The binder in this story covered the exposed edge of a β-sheet on LptC, the periplasmic protein of the LPS export ABC transporter, here from an unclassified Bacteroidota bacterium. That surface offered a strand with backbone groups free for pairing and, beside it, a patch of greasy side chains with a polar rim. A 79-residue minibinder laid its own strand along the edge and a helix across the patch. All the structures and binding outcomes described here came from computation, not measurement.

The target sequence: MISFCFSCENEIEKVNFFSNEIVLPDQSATDIELLYSENAVVQLKLMAPVLEHYKDEEEPYILFPKGVHVYFFNSMKEIESELQANYAKYYESKKLWEARNDVRTLNENCDLLNTELLFWDEKKELIYSDKFVKITTAEEVLYGDGFESNQNFTKYQIKKLKGIVSLKDE

The starting binder: NYRKKVEDKGLIVQFNFKPGEKENYYQILKIFFSLFYGDDELAEELVDLIKEKIKGKDEVSFEEQKEIQLEVAEEIDSQ

Predicted starting complex, target first:
């Protein structure tokens, strides 16, 4: 009659594993817009279909599980750059943004960056990735591993350039 | 009476909520104001003033939310 005891142990482990996978947000919102201004001039607009806030005593965070679209404005109230991603996370204690899944940025020169992972460190005022990136300009396509940029994508560099494809024939 | 000017660095938070979900709206405002201003007491005061302006409304449009939050920021700064 010893073999029946093993069945109970499996069910206990199964329940514990399952309960660790169920996390519900403490607050949520739909169709959220955040407008940040400085001296009555809008600097940034963030739009997201879904926001979820998770209150963790050590590492509270905000998720955008259906993605974000962020507009950055210059002092003339014109769109200076944009960022889109299908997923974002904000680490509240670190003041760090993480964007994932089809990340796209567009600067005022119409330079388009594509990657799968991008971080924005508010304290360092730095945007970076350690993943593959592609930058498409009017004249060329650049690609490589790793990326750093200022917050409005006007000064950027690919850390390990792997290729350049010219788009102009003459 | 010494207080940081709210209007110099403004945050507007807008999202859809149903009539029965005002408390969730206030909680999300508190979270973002606390994060943005770094001052839990200021965040609570901003939310309390917003509650007063929304109290009798069934629906609040995005434009109304923005106008209310700008109004509240100006009121705080004038104290």
């Amino acid at each position: 009659m010893i073999s029946f005891c093993f069945s109970c142990e499996n069910e206990i482990e199964k329940v514990n594993f399952f309960s660790n996978e169920i996390v519900l947000p403490d607050q949520s919102a739909t169709d959220i817009e955040l407008l940040y201004s400085e001296n009555a001039v809008v600097q940034l607009k963030l739009m997201a279909p879904v926001l979820e806030h998770y209150k963790d005593e050590e590492e509270p965070y905000i998720l955008f599980p259906k993605g974000v679209h962020v507009y950055f404005f210059n002092s003339m109230k014109e769109i200076e750059s944009e960022l889109q991603a299908n997923y974002a996370k904000y680490y509240e204690s670190k003041k760090l943004w993480e964007a994932r899944n089809d990340v796209r940025t567009l600067n005022e020169n119409c330079d388009l960056l594509n990657t799968e992972l991008l971080f924005w460190d508010e304290k360092k005022e730095l945007i970076y990735s350690d993943k593959f990136v592609k930058i498409t300009t009017a004249e060329e396509v650049l690609y490589g591993d790793g990326f750093e940029s200022n917050q409005n994508f006007t000064k950027y560099q690919i850390k390990k350039l792997k290729g350049i494809v010219s788009l102009k024939d003459e | 009476n010494y207080r940081k000017k709210v209007e110099d660095k403004g945050l507007i938070v807008q999202f859809n909520f149903k009539p029965g979900e005002k408390e969730n709206y206030y909680q999300i405002l508190k979270i973002f104001f606390s994060l943005f201003y770094g001052d839990d007491e200021l965040a609570e005061e901003l939310v309390d003033l917003i509650k007063e302006k929304i109290k009798g409304k069934d629906e609040v449009s995005f434009e109304e939310q923005k106008e209310i939050q700008l109004e509240v920021a100006e009121e705080i700064d004038s104290q």

At the outset, binder G10, I12 and Q14 made backbone hydrogen bonds with target S37, L35 and E33, flanked by more from binder D8 and N16. Binder F15, I28, I31 and F32 covered the adjoining face, with binder L35 and F36 farther along the helix. Each new design added mutations to the best design so far.

The first design, F15T with L35H, was predicted to bind more weakly. The histidine hydrogen-bonded to target E92, which leucine had only leaned against, and reached target I62 and Y90. But the threonine left the phenylalanine's place on target A29 and I32, and the strand pairing slid by two residues. Losing a large hydrophobic anchor may have let it slip.

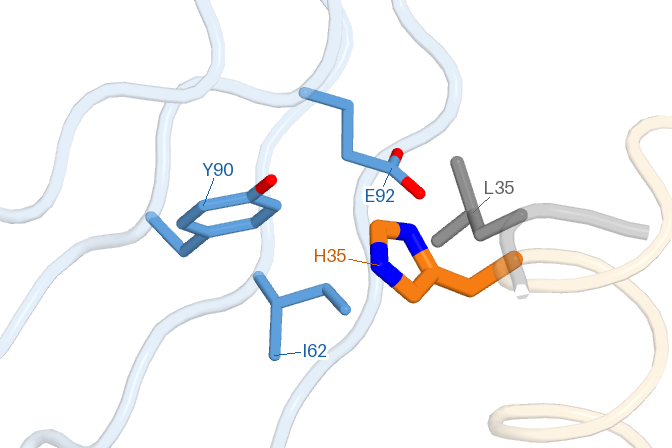
L35H near target I62, Y90 and E92, with the old side chain in gray, the new one in orange and target residues in blue. Here and below, any dashes link polar atoms that lie close in one sampled model; the text goes by what most predictions agree on, which may be fewer bonds.

Combining V13A, Q14G and F32Y was predicted to be strongly deleterious. No reliable binding arrangement emerged, so any explanation rests on the old contacts. Binder V13 had touched target I32 and L34, and binder F32 had nestled among those two, L51 and I62. The mutations removed carbon from this cluster, added a hydroxyl, and put a flexible glycine in the paired strand.

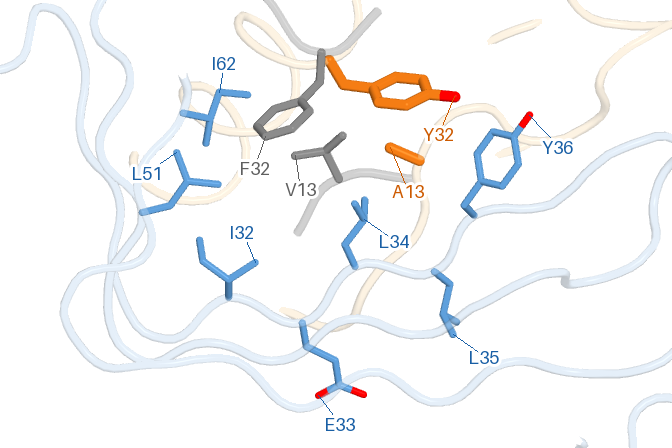
F32Y and V13A with target I32, E33, L34, L35, Y36, L51 and I62.

L35V together with F36Y also gave much weaker predicted binding. The original side chains had rested against target E92 and Y36, respectively, but the mutant could not be placed with confidence. Valine's branched side chain is a poor fit for helices, which might have contributed.

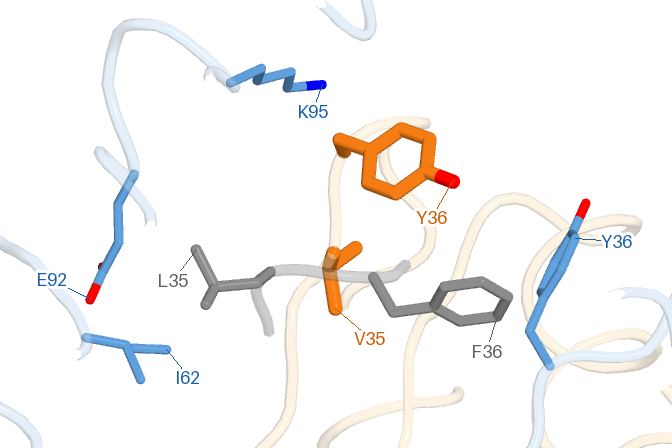
L35V and F36Y, laid onto the earlier design's pose, with target Y36, I62, E92 and K95.

A design carrying L11A and F32Y was predicted to bind far more weakly. Alanine touched target Y36, where leucine had only grazed target L34 and L35. The tyrosine, however, kept no consistent contact with the target, the binder moved, and binder F15 lost its hold too. Burying a hydroxyl without a hydrogen-bond partner is costly, and that plausibly drove the ring out of its hydrophobic pocket.

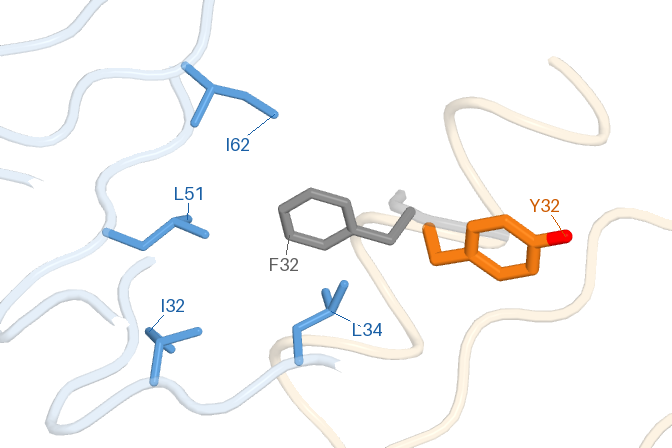
F32Y with target I32, L34, L51 and I62.

Next came Q14K, F15M and I31M, a set predicted to be deleterious. Lysine kept the backbone bond to target E33, and M15 still covered target A29 and I32. Binder M31 traded target Q27 for I62 while keeping H53, and binder F32 lost touch with I62. These modest rearrangements did not reveal which mutation was responsible.

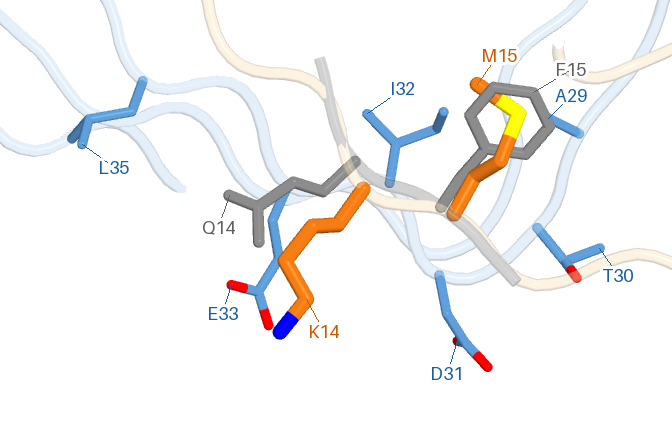
F15M and Q14K with target A29, T30, D31, I32, E33 and L35.

F15Y and F62M were predicted to be neutral as a pair. Tyrosine covered target A29 and I32 as phenylalanine had, and methionine took over the contact with target E33, although binder I28 and F32 each lost a little packing. Position 15 apparently had room for a hydroxyl on its ring. With no predicted gain, the starting binder remained the best design so far.

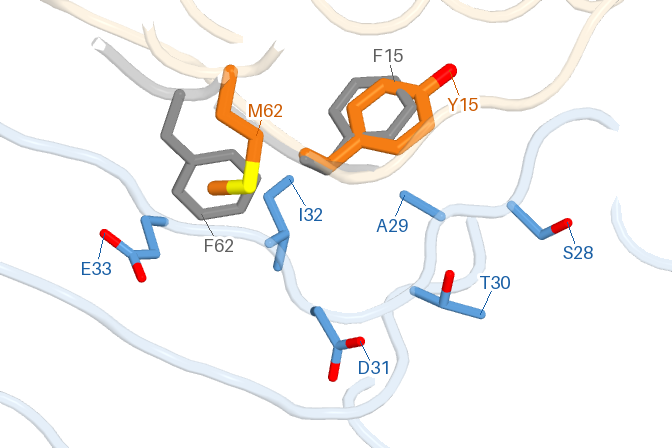
F15Y and F62M with target S28, A29, T30, D31, I32 and E33.

With I12P and F32Y, predicted binding fell sharply. No dependable pose was found. Binder I12 had both hydrogen-bonded to the backbone of target L35 and lain against its side chain, and proline has no amide hydrogen to offer a neighboring strand. The design also brought a hydroxyl back to the pocket, so either mutation could have been enough.

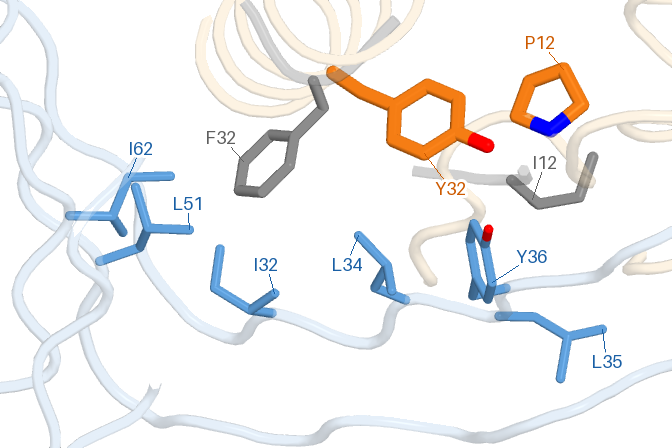
F32Y and I12P with target I32, L34, L35, Y36, L51 and I62.

The pairing of I12W with F15T was predicted to be highly deleterious. Tryptophan preserved the backbone bond to target L35, but its side chain lay against target S37 instead. Threonine found no stable contact in place of target A29 and I32, and binder N16 lost its backbone bond to target T30. Keeping the middle of the strand paired seemed insufficient without the hydrophobic contacts around it.

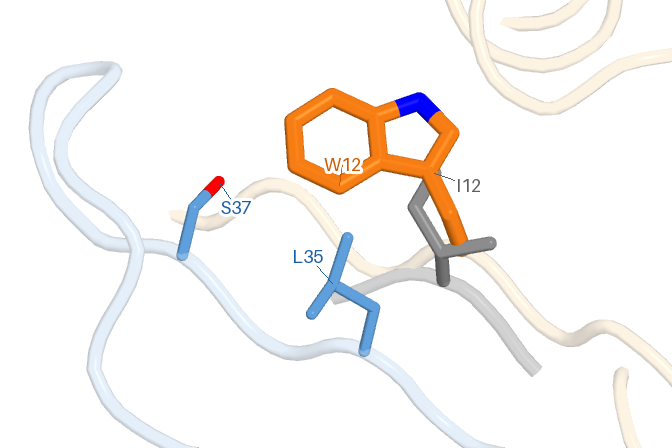
I12W with target L35 and S37.

L11P, I12L and F62Y together weakened predicted binding. Leucine reproduced the contacts of I12, and Y62 added a hydrogen bond to the backbone of target D31 while staying against E33. Proline, like the leucine before it, hardly met the target, but neighboring binder G10 lost its backbone pairing with target S37. The rigid ring may have distorted the strand.

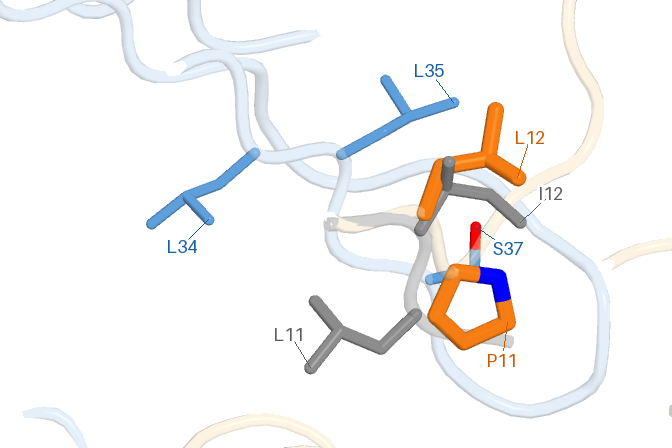
I12L and L11P with target L34, L35 and S37.

The design with E7Q and L35A was predicted to bind more tightly. Glutamate had only brushed target A40, whereas Q7 made a backbone hydrogen bond with target N39. Alanine gave up leucine's packing against target E92, merely skimming Y90, E92 and K95, and the backbone of binder F36 gained a hydrogen bond to target K95. Removing a greasy side chain from this charged rim may have let the helix settle, though the two mutations were not tested apart. Although binder N16 lost its bonds to target T30 and D31, this became the best design so far, and both mutations were carried forward.

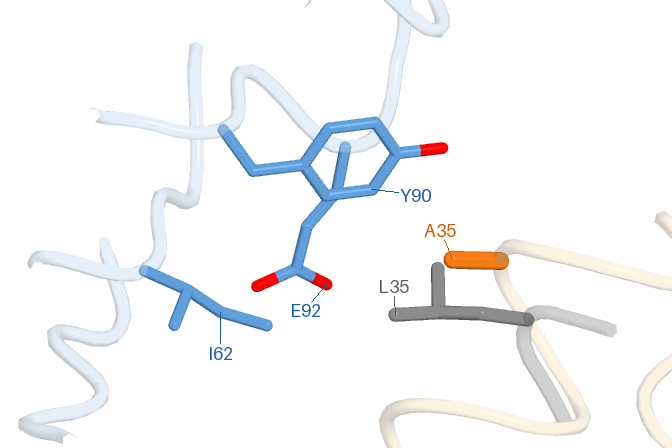
L35A with target I62, Y90 and E92.

Adding L11Y, I31S and A35Y was predicted to be strongly deleterious. Binder Y11 reached target Y36, and Y35 went well beyond alanine, touching target H53 and I62 and hydrogen-bonding to E92. Serine hydrogen-bonded to target Q27 but gave up isoleucine's contact with H53. Meanwhile, binder F32 lost target I62, and binder F36 lost target Y36 and K95. The new contacts seem to have come at the expense of more useful ones.

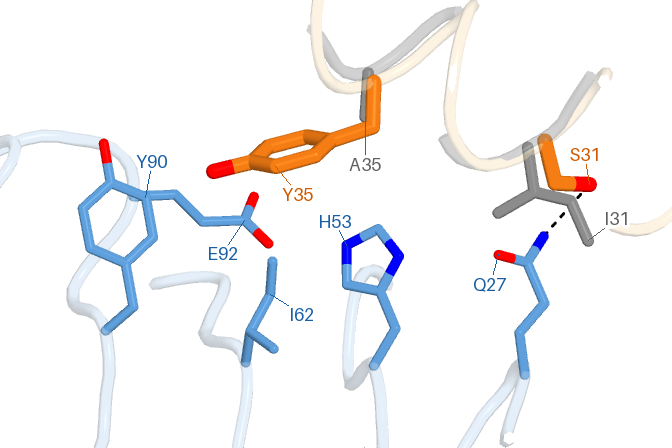
A35Y and I31S, with the old binder laid onto the new pose, near target Q27, H53, I62, Y90 and E92.

D8S and I28V led to much weaker predicted binding. Serine did not keep aspartate's backbone bond to target N39, and valine, one carbon shorter than isoleucine, scarcely reached target Q27. The recently gained bonds from binder Q7 and F36 vanished too. Two small trims had apparently loosened both the loop and the helix.

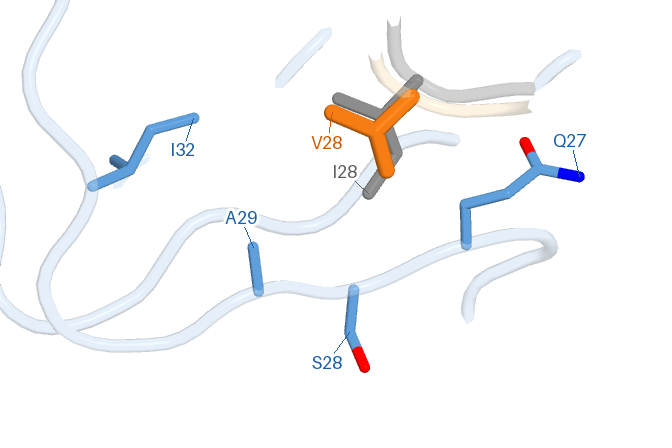
I28V with target Q27, S28, A29 and I32.

Q7L plus N16Y was predicted to bind far more weakly. Binder Q7 had bonded to target N39 through its backbone, and N16 had only grazed target T30, yet the mutant had no trustworthy pose. Those light contacts did not explain so large an effect.

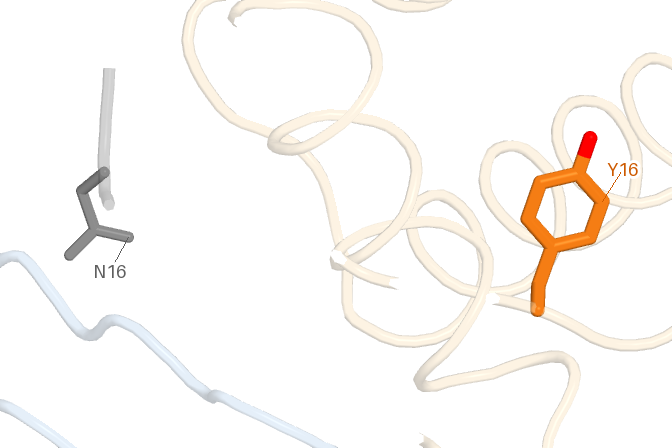
N16Y, laid onto the earlier design's pose, with no target residue close enough to be drawn.

The combination of I31M, A35D and F36Y was predicted to be beneficial. Where alanine had made only glancing contact, aspartate formed a salt bridge with target K95, bonded to it through the backbone as well, and hydrogen-bonded to target Y90. These partners probably offset the like charge of nearby target E92. Binder M31 again exchanged target Q27 for I62 while keeping H53, and this time binder F32 held on to I62. The new tyrosine stayed against target Y36, now joined by binder L11, although the backbone bonds from binder positions 7 and 36 were lost.

Both I31M and F36Y had appeared in designs with weaker predicted binding, which made the aspartate a tempting explanation, but no design isolated it. All three mutations were carried forward in the new best design so far.

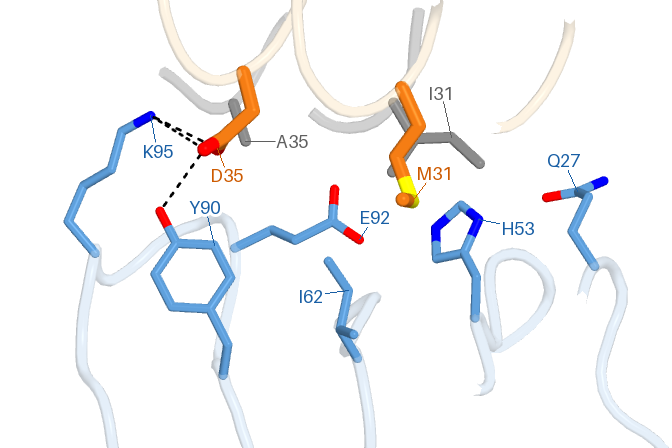
A35D and I31M with target Q27, H53, I62, Y90, E92 and K95.

On that background, L11I and N16H were predicted to be highly deleterious. Isoleucine kept leucine's contact with target Y36 and added E38, while position 16 went from brushing target T30 to brushing E33. More tellingly, the binder moved and its strand slid by two residues, so that binder I12 paired with target S37 instead of L35. Even a conservative-looking swap could accompany a change of register.

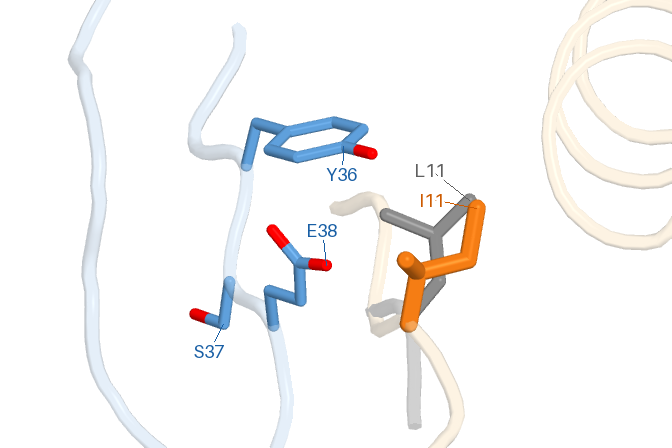
L11I, with the old binder laid onto the new pose, near target Y36, S37 and E38.

Mutating the same positions with L11R and N16Q also reduced predicted binding greatly. Arginine lay along target L34 as well as Y36, and glutamine remained about as peripheral as asparagine, near target T30 and D31. Binder I28 lost target A29, but the contacts offered little else to account for the drop.

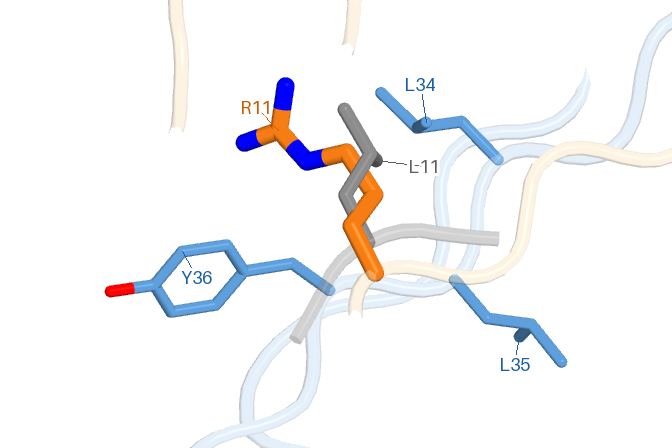
L11R with target L34, L35 and Y36.

A design with D8I and F15W was predicted to bind much more weakly. Tryptophan still covered target A29 and I32, but isoleucine lost aspartate's backbone bond to target N39 and found no lasting replacement. The binder shifted, and the strand again slipped by two residues. A loosened loop or an oversized ring could each have encouraged this.

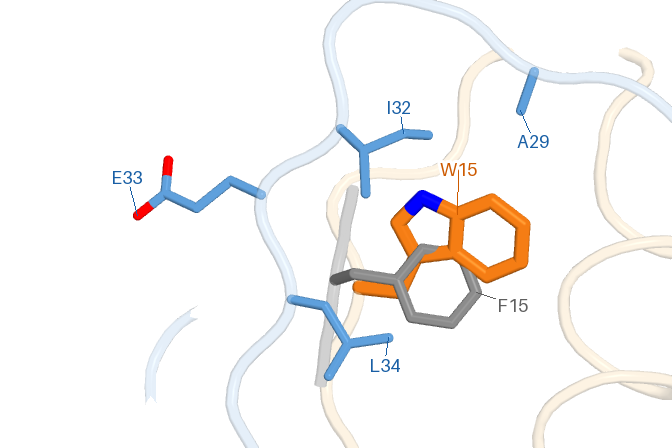
F15W, with the old binder laid onto the new pose, near target A29, I32, E33 and L34.

L11I, F15K and Y36R were predicted to be strongly deleterious together. Arginine kept the contact with target Y36 and gained a hydrogen bond to Y90 and a salt bridge with E122, though it sat near the positive charge of target K95. Lysine abandoned target A29 and I32 for D31. The strand fell out of register, with binder I11 leaving target Y36 and replacing binder I12 as the backbone partner of target L35. A new salt bridge apparently could not pay for the lost anchor and altered pairing.

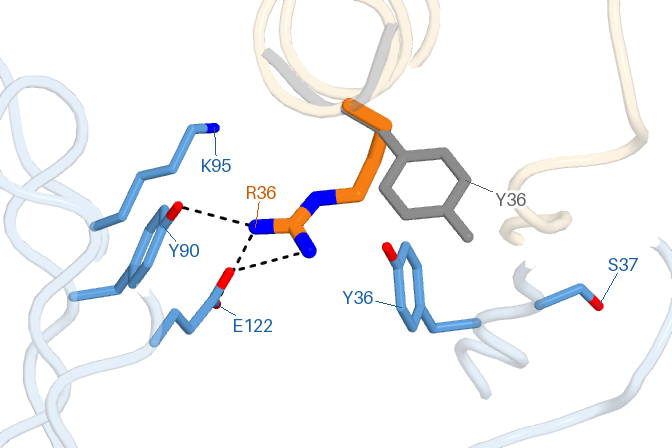
Y36R with target Y36, S37, Y90, K95 and E122.

The best design overall therefore differed from the start by E7Q, I31M, L35D and F36Y. It was predicted to bind far more tightly than the starting binder, with a confidently modelled interface.

Its sequence: NYRKKVQDKGLIVQFNFKPGEKENYYQILKMFFSDYYGDDELAEELVDLIKEKIKGKDEVSFEEQKEIQLEVAEEIDSQ

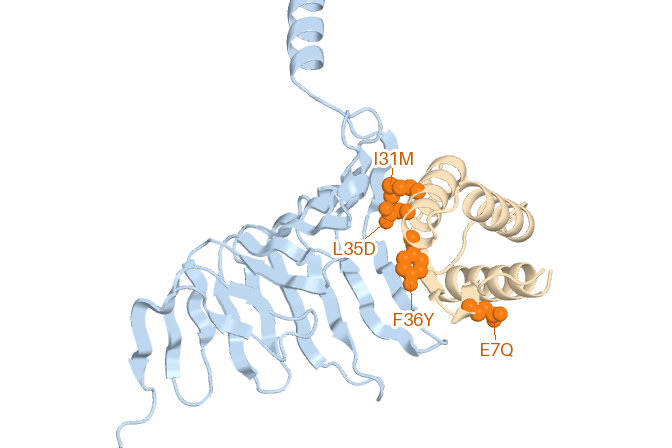
The whole final complex, with the target in pale blue, the binder in pale orange and side chains that differ from the start as orange spheres.

Taken together, the predictions favored a binder that held its strand in the original register, with D8, G10, I12 and Q14 paired to target N39, S37, L35 and E33. They favored hydrophobic support around that strand: an aliphatic residue at binder position 12, V13 against target L34, phenylalanine or tyrosine at 15 over target A29 and I32, and isoleucine at 28. At the center, they favored F32 in the pocket of target I32, L34, L51 and I62, with methionine at 31 beside it. Toward the rim, the preferred combination put an aromatic ring at binder position 36 against target Y36 and a short, acidic side chain at 35 facing target Y90 and K95.

The predictions argued against a hydroxyl on the ring at binder position 32, proline in the strand, small polar or charged residues at 15, and bulky rings at 35. Every design that replaced D8, L11 or N16 was also predicted to bind more weakly. Because mutations always came in groups, these preferences remain inferences, but extra hydrogen bonds repeatedly failed to improve predicted binding when the strand pairing or hydrophobic core gave way.